# Fitting a nanobody to a bacterial GIY-YIG nuclease

An arginine at the end of a helix marks one edge of this site on a bacterial GIY-YIG nuclease family protein. It offers a binder a long hydrocarbon stem and a positively charged tip, close to a strand bearing leucine, valine and tyrosine. All structures and outcomes here are computed predictions that no experiment has checked.

Target sequence: MAVKRKTWLVYIVQCEDGTLYTGITNRLEHRLAMHNLGKGARYTQSRRPVTLVYQQNARNKSFAAKKEARIKSLSRQEKLTLIRKTSLNREPG

Starting nanobody: QVQLQESGGGLVQAGGSLRLSCAASGSIEDFLGLTWYRQAPGKQREWVATMFGNGSTSYASSVEGRFTLSRDNAKNTVYLQMNSLKPEDTAVYYCNLFYGDRGYWGQGTQVTVSS

Predicted complex (target, then binder):
Amino acid sequence: MAVKRKTWLVYIVQCEDGTLYTGITNRLEHRLAMHNLGKGARYTQSRRPVTLVYQQNARNKSFAAKKEARIKSLSRQEKLTLIRKTSLNREPG
Amino acid sequence: QVQLQESGGGLVQAGGSLRLSCAASGSIEDFLGLTWYRQAPGKQREWVATMFGNGSTSYASSVEGRFTLSRDNAKNTVYLQMNSLKPEDTAVYYCNLFYGDRGYWGQGTQVTVSS
């Protein structure tokens, strides 16, 4: 019997037009569903479907919001670099 | 341009298994993310699971413990192993690949789970 704790995280989705949207949540599945129903954010409403391309856990909501603000200040190329670095940090074995 | 081809769908009885494939036309070793979605008739497209480029995975609660992502870089393919299938898993399954600076969609493959 395990209680699954909600963990705050920052995420990036890619929109239909190729643009990137950053948000935070402690209910990732629900948040992605809301985006794709057009009830997530004004930016993503006209750019559906969105797909998850990045997530990073945070200790709490405040820390997630700080991560969100940092990511939102990045250029598109810098966001892609962030996504790639996370993708390349894992070594086989 | 990267082309994706989904395969592995079909008809299966409840409790059965299927393995879906999302095969890319070129190397996907450097992909940033690959996501499976599904869409049942009359419903909105639903997120199922994502594999990030580092190999970590995230699953929708409705499929966690039953579905497993894996990859074969030599074949430029990501697999979705679907076990303990239920009638509510019936849908067209789509893969989306985030590679380079954009996403690519496959055509979809039908999964039908009969009771």

Residues are numbered sequentially along each chain, without an antibody numbering scheme. At the start, the binder's CDR2 lies against the target's L52–Q55 strand, CDR1 meets target I83 and R84, and CDR3 reaches target Q14, R76 and L80. The framework contributes too, with binder W47 against target E29 and L32. Every swap is in the binder, and each variant is built on the current lead and compared with it.

## T35L/G53L

What do two added leucines do? Binder T35 in CDR1 grazes target L52, and G53 in CDR2 grazes target S87.

Predicted affinity decreases. The variant has no reliable pose, so crowding by either leucine is only a guess.

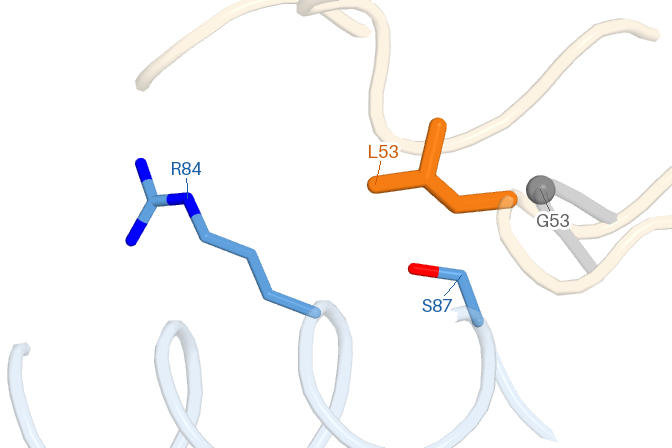
G53L near target R84 and S87, with the old residue in gray, the new one in orange and the target in blue. Throughout, dashed lines are the polar contacts of just the one model drawn; the text follows the consensus of the predictions, so the two can differ.

## L32E/T50Y

How do an acid in CDR1 and an aromatic ring in CDR2 fare? Binder L32 rests on target I83 and R84, and T50 on target L52.

The modelled interaction gets weaker, and the binder's placement becomes uncertain. Glutamate might pair with the arginine but is a poor partner for isoleucine, while tyrosine may need more room than threonine leaves.

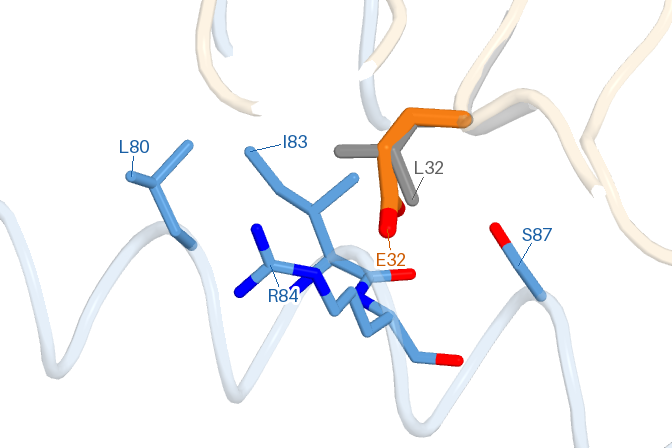
L32E, laid onto the earlier design's pose, with target L80, I83, R84 and S87.

## N96L/R102Q

What happens when CDR3 gives up an amide and a charge? Binder N96 packs against target T51 and hydrogen-bonds to it, while R102 brushes target Q14.

The pair is predicted to be tolerated, with little change, and is not kept. Binder L96 retains the packing without the bond, and Q102 has no lasting contact. Backbone bonds from binder N54 to target S87 and binder G103 to target Q14 also go, suggesting that none of these bonds is essential.

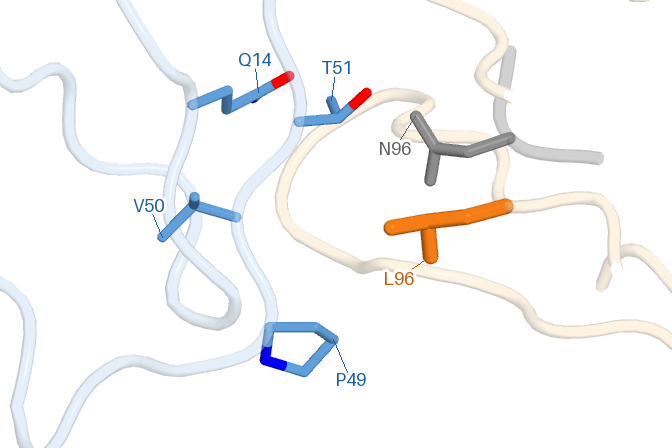
N96L with target Q14, P49, V50 and T51.

## F52E/G53S

What follows if two neighbours in CDR2 turn polar? Binder F52 spans target L52, V53, Y54 and Q55, while G53 just reaches target S87.

Predicted affinity is lower, and no dependable pose emerges. Trading a broad ring for a charge against a largely nonpolar strand is the likely cost, though the serine is not tested alone.

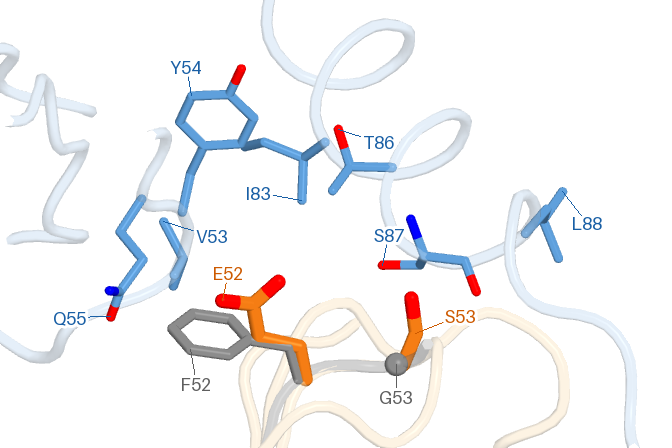
F52E/G53S, laid onto the earlier design's pose, with target V53, Y54, Q55 and S87.

## G100E/G103T

What comes of giving two CDR3 glycines side chains? Binder G100 lightly touches target L80 and R84, and the backbone of G103 hydrogen-bonds to target Q14.

Predicted affinity is essentially unchanged, so the starting design remains the lead. Binder E100 only skims target R84, with no salt bridge. Binder T103 packs against target Q14, perhaps making up for the lost bond.

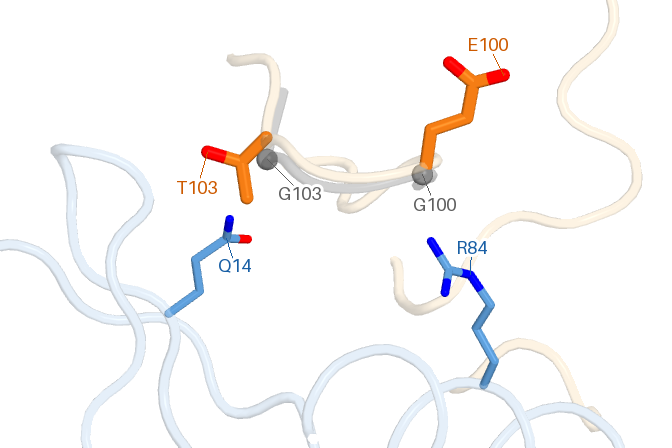
G100E/G103T with target Q14 and R84.

## G53E/G55D

How does CDR2 respond to two negative charges? Binder G53 has only its faint contact with target S87, and G55 has no steady partner.

The modelled interface deteriorates and cannot be placed with confidence. Although the target has arginines nearby, the acids may repel each other, or the loop may need backbone angles that come easily to glycine.

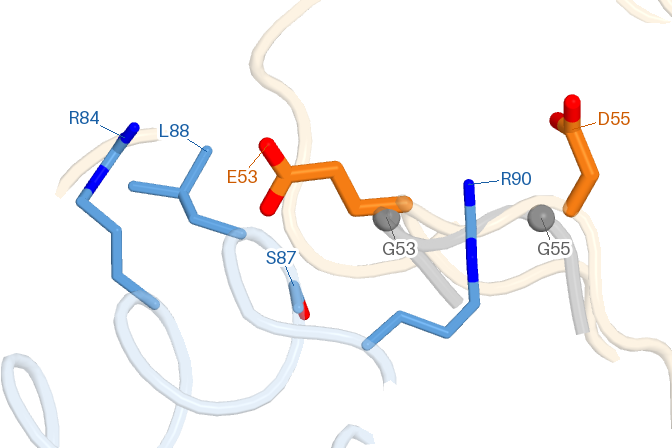
G53E/G55D with target R84, S87, L88 and R90.

## G53A/S58T

What difference do two methyl groups make in CDR2? Binder G53 sits at the edge of target S87, and S58 brushes target L28 and Q55.

Predicted affinity increases, and this variant becomes the current lead. Binder A53 now grazes target I83 and R84, and T58 grazes target L52 and Q55. The backbone bonds from binder N54 to target S87 and binder G103 to target Q14 are lost. Such light new contacts hardly explain the gain, though alanine may steady the loop.

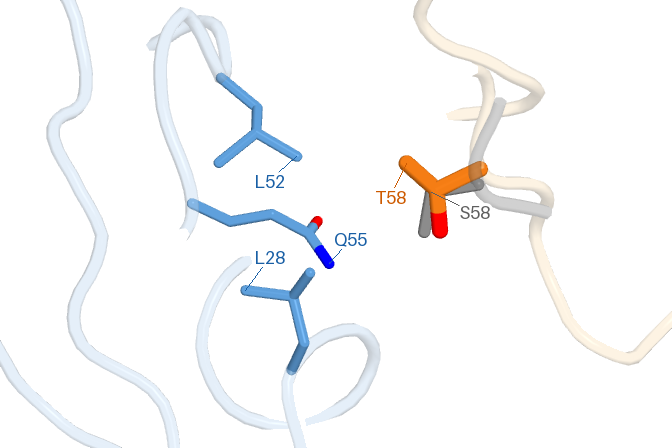
S58T with target L28, L52 and Q55.

## T50L/T58L

How do leucines compare with two CDR2 threonines? Binder T50 leans on target L52, and T58 lightly meets target L52 and Q55.

The swaps are predicted to be severely damaging, leaving no trustworthy pose. A target leucine might seem to invite more hydrocarbon, but the space around it may already be full.

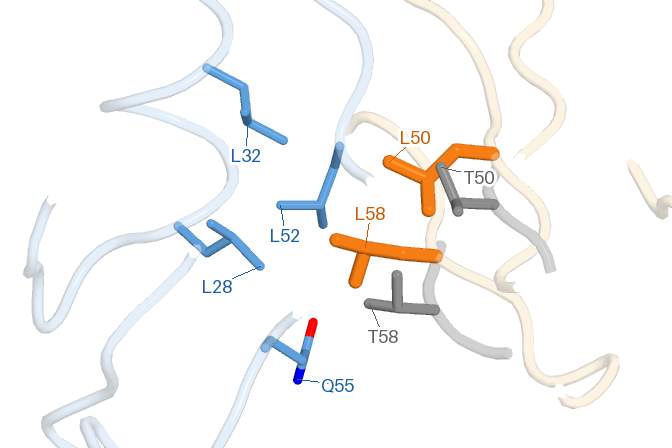
T50L/T58L with target L28, L32, L52 and Q55.

## L32N/G33V

What if CDR1 moves its nonpolar side chain along by one position? Binder L32 lies against target I83 and R84, while G33 makes no regular contact.

The modelled interface improves, and both swaps are carried forward. Binder N32 stays against target R84, and V33 reaches target V53, plausibly filling a gap. Binder F98 adds target I83, D101 gains a backbone bond to target Q14, and E64 regains the starting salt bridge to target K4. Some contacts go, including the bond from binder Y37 to the backbone of target V50.

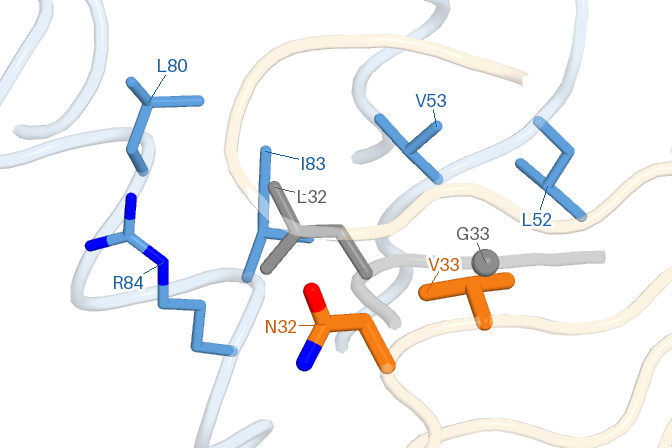
L32N/G33V with target V53, I83 and R84.

## A53L/Y59R

What do longer side chains do at these CDR2 positions? Binder A53 skims target I83, R84 and T86, and Y59 has no consistent partner.

Predicted affinity is lower. Binder L53 packs against target T86, while R59 finds nothing to hold. Binder F52 loses target V53 and the salt bridge to target K4 breaks, so the leucine may be nudging the binder out of position.

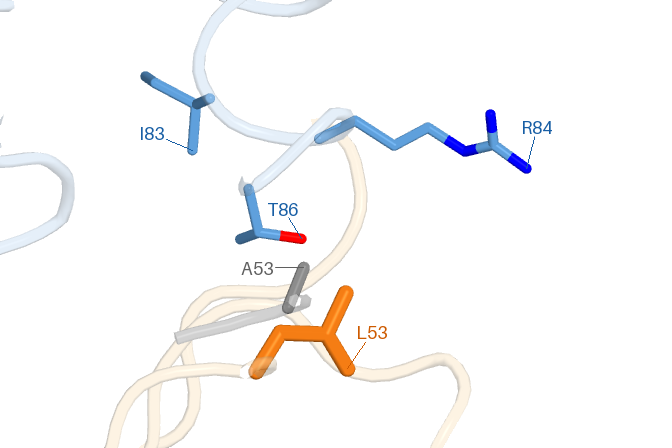
A53L with target I83, R84 and T86.

## N32F/V33F

How do two phenylalanines behave in CDR1? Binder N32 rests against target R84, and V33 against target V53.

The modelled interaction gets much weaker, with no convincing pose. Aromatic rings can pack well on arginine and valine, but two adjacent ones probably exceed the available space.

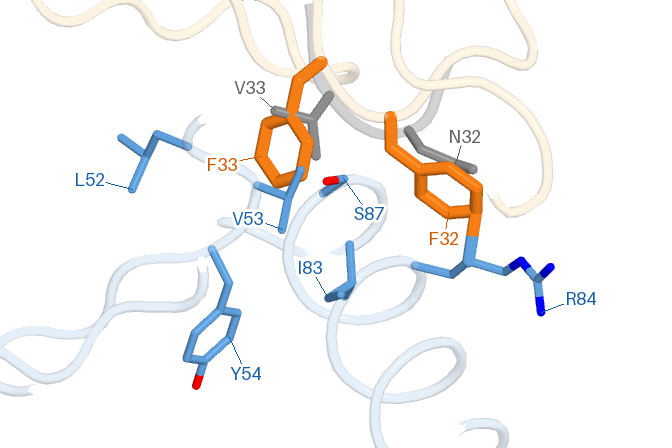
N32F/V33F with target V53, I83 and R84.

## D101I/G103D

What happens when the CDR3 aspartate moves two places along? Binder D101 packs on target L80 and bonds through its backbone to target Q14 and R76. In the current lead, the backbone of G103 again bonds to target Q14.

Predicted affinity decreases sharply, and the pose is unresolved. Backbone bonds depend on loop shape, which a branched isoleucine or the new aspartate could distort.

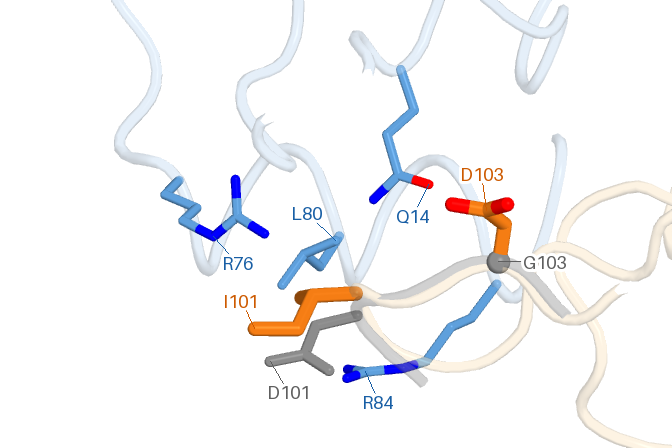
D101I/G103D, laid onto the earlier design's pose, with target Q14, R76, L80 and R84.

## T58P/G103L

What is the effect of proline in CDR2 and leucine in CDR3? Binder T58 brushes target L52 and Q55, and G103 makes its backbone bond to target Q14.

The modelled interface deteriorates. Binder P58 grazes only target Q55, and L103 packs on target Q14 and T51. Meanwhile binder D101 loses its bond to target R76, and W105 leaves target T51. Since threonine was tolerated at 103, the larger leucine may displace its neighbours, though proline could also be responsible.

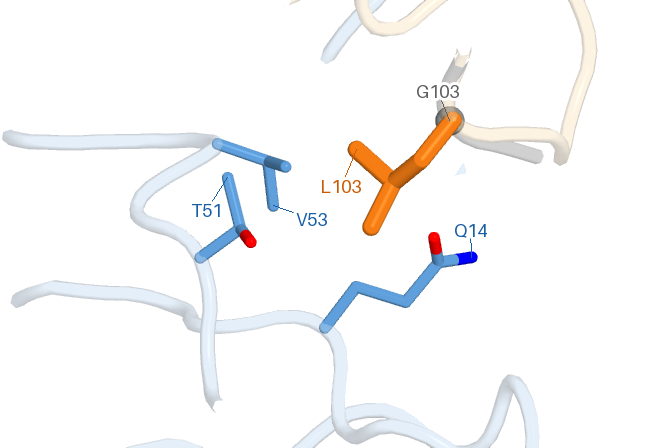
G103L with target Q14, T51 and V53.

## T35F/F52V

What if a ring is added in CDR1 and removed from CDR2? Binder T35 just meets target L52, whereas F52 covers target L52 through Q55 and also T86.

Predicted affinity is far lower, and the binder has no clear placement. Valine presumably cannot cover the same stretch, and the new ring may crowd target L52.

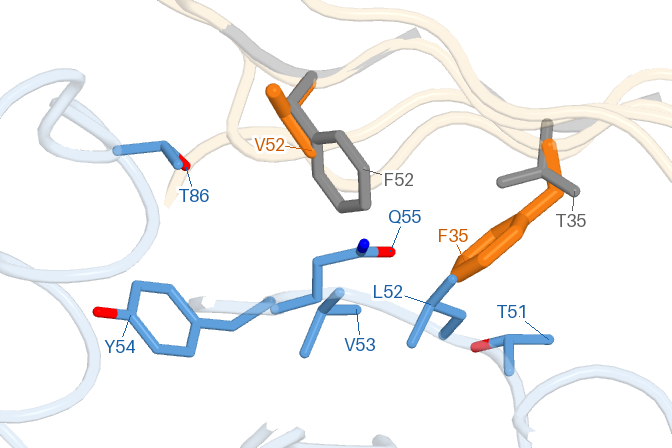
T35F/F52V, laid onto the earlier design's pose, with target L52, V53, Y54, Q55 and T86.

## F98V/D101N

How does CDR3 do with a smaller side chain and one less charge? Binder F98 contacts target Q14, V53, L80 and I83. Binder D101 lies on target L80, with backbone bonds to target Q14 and R76.

The pair is predicted to be damaging. Binder V98 keeps target Q14 and V53 but falls short of the helix, and N101 merely grazes target Q14, G18 and R76. Binder G103 loses its bond and W105 its packing on target T51, suggesting that the whole loop sits less snugly.

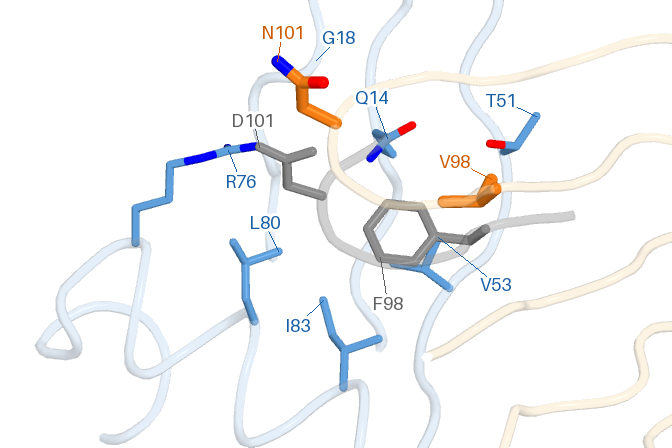
F98V/D101N with target Q14, V53, R76, L80 and I83.

## F31S/T58S

What do two serines bring? Binder F31 in CDR1 has no stable target contact, and T58, which this swap returns to its starting identity, lightly touches target L52 and Q55.

The modelled interaction gets much stronger, making this the current lead. Binder S31 packs against target R84 and hydrogen-bonds to its backbone, while S58 bonds to target Q55. Binder A53 settles on target R84, W47 adds target L28, and Y37 bonds to the backbone of target L52. The small hydroxyl side chains probably allow a closer fit, though their separate shares are unknown.

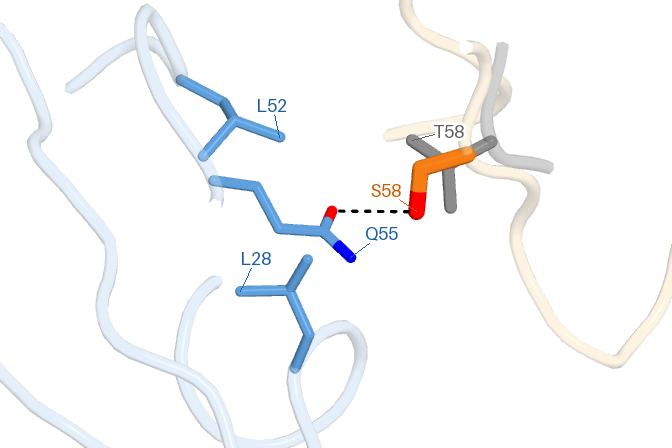
T58S with target L28, L52 and Q55.

## A53L/Y59F

How does leucine at 53 fare in this setting, paired with phenylalanine at 59? Binder A53 now packs on target R84, and Y59 still lacks a steady contact.

Predicted affinity decreases steeply. Binder L53 lies against target S87, and F59 brushes target E29. Binder S31 loses its bond to target R84, W47 leaves target L28, and Y37 shifts its bond from target L52 back to V50. All three variants with leucine at 53 fare worse, which suggests it is too bulky here.

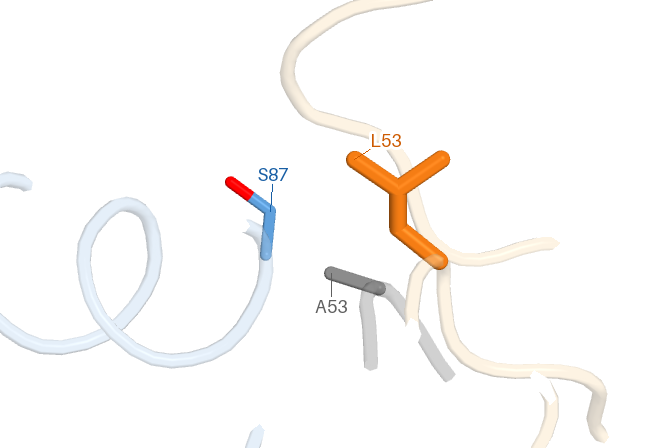
A53L with target S87, the old binder laid onto the new pose.

## T50Y/N54T

What do a tyrosine and a threonine change in CDR2? Binder T50 now only grazes target L52. Binder N54 packs on target T86 and L88 and shares a backbone-to-backbone bond with target K85.

The modelled interface deteriorates badly, and no credible pose remains. Every variant that enlarges position 50 has lost ground, hinting at limited room, but the branched threonine could also disturb the turn at 54.

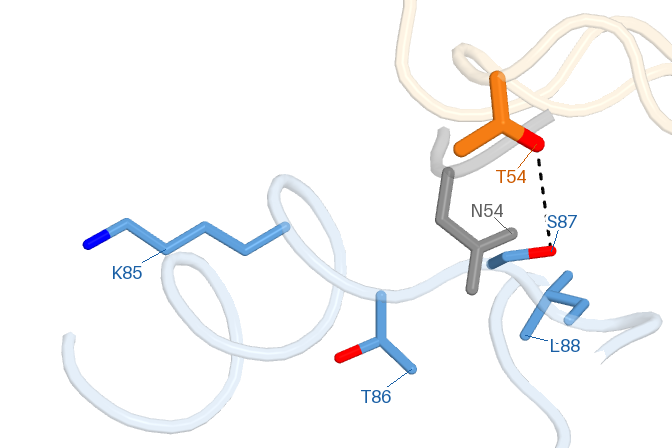
N54T with target K85, T86, S87 and L88.

## The resulting design

The best design overall carries F31S/L32N/G33V/G53A, with serine restored at 58. Its interface is modelled with confidence, and its predicted affinity is far higher than the starting design's.

Final nanobody: QVQLQESGGGLVQAGGSLRLSCAASGSIEDSNVLTWYRQAPGKQREWVATMFANGSTSYASSVEGRFTLSRDNAKNTVYLQMNSLKPEDTAVYYCNLFYGDRGYWGQGTQVTVSS

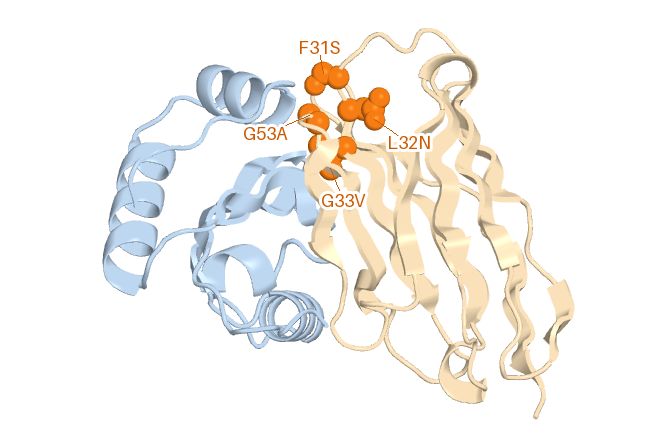
The whole final complex, with the target pale blue, the binder pale orange and side chains that differ from the start as orange spheres.

## What does this target want from a binder?

The predictions favor aromatic anchors surrounded by small side chains, although paired swaps leave each position's share uncertain. Binder F52 covers the target's L52–Q55 strand, and F98 bridges target V53 to L80 and I83, with binder V33 adding modest packing on target V53. In the framework, W47 covers target L28, E29, L32 and L52, Y37 bonds to the strand's backbone, S61 bonds to target E29, and E64 pairs with target K4.

Around target R84, the predictions favor a compact fit: serine at binder 31, alanine at 53 and a backbone bond from G100. They also favor binder S58 facing target Q55, N54 along the target's K85–L88 loop, and a CDR3 that keeps D101 and a small residue at 103 near target Q14.

They argue against shrinking either phenylalanine anchor, adding acids to CDR2, placing rings at both binder 32 and 33, or adding bulk at binder 35, 50, 53 or 58.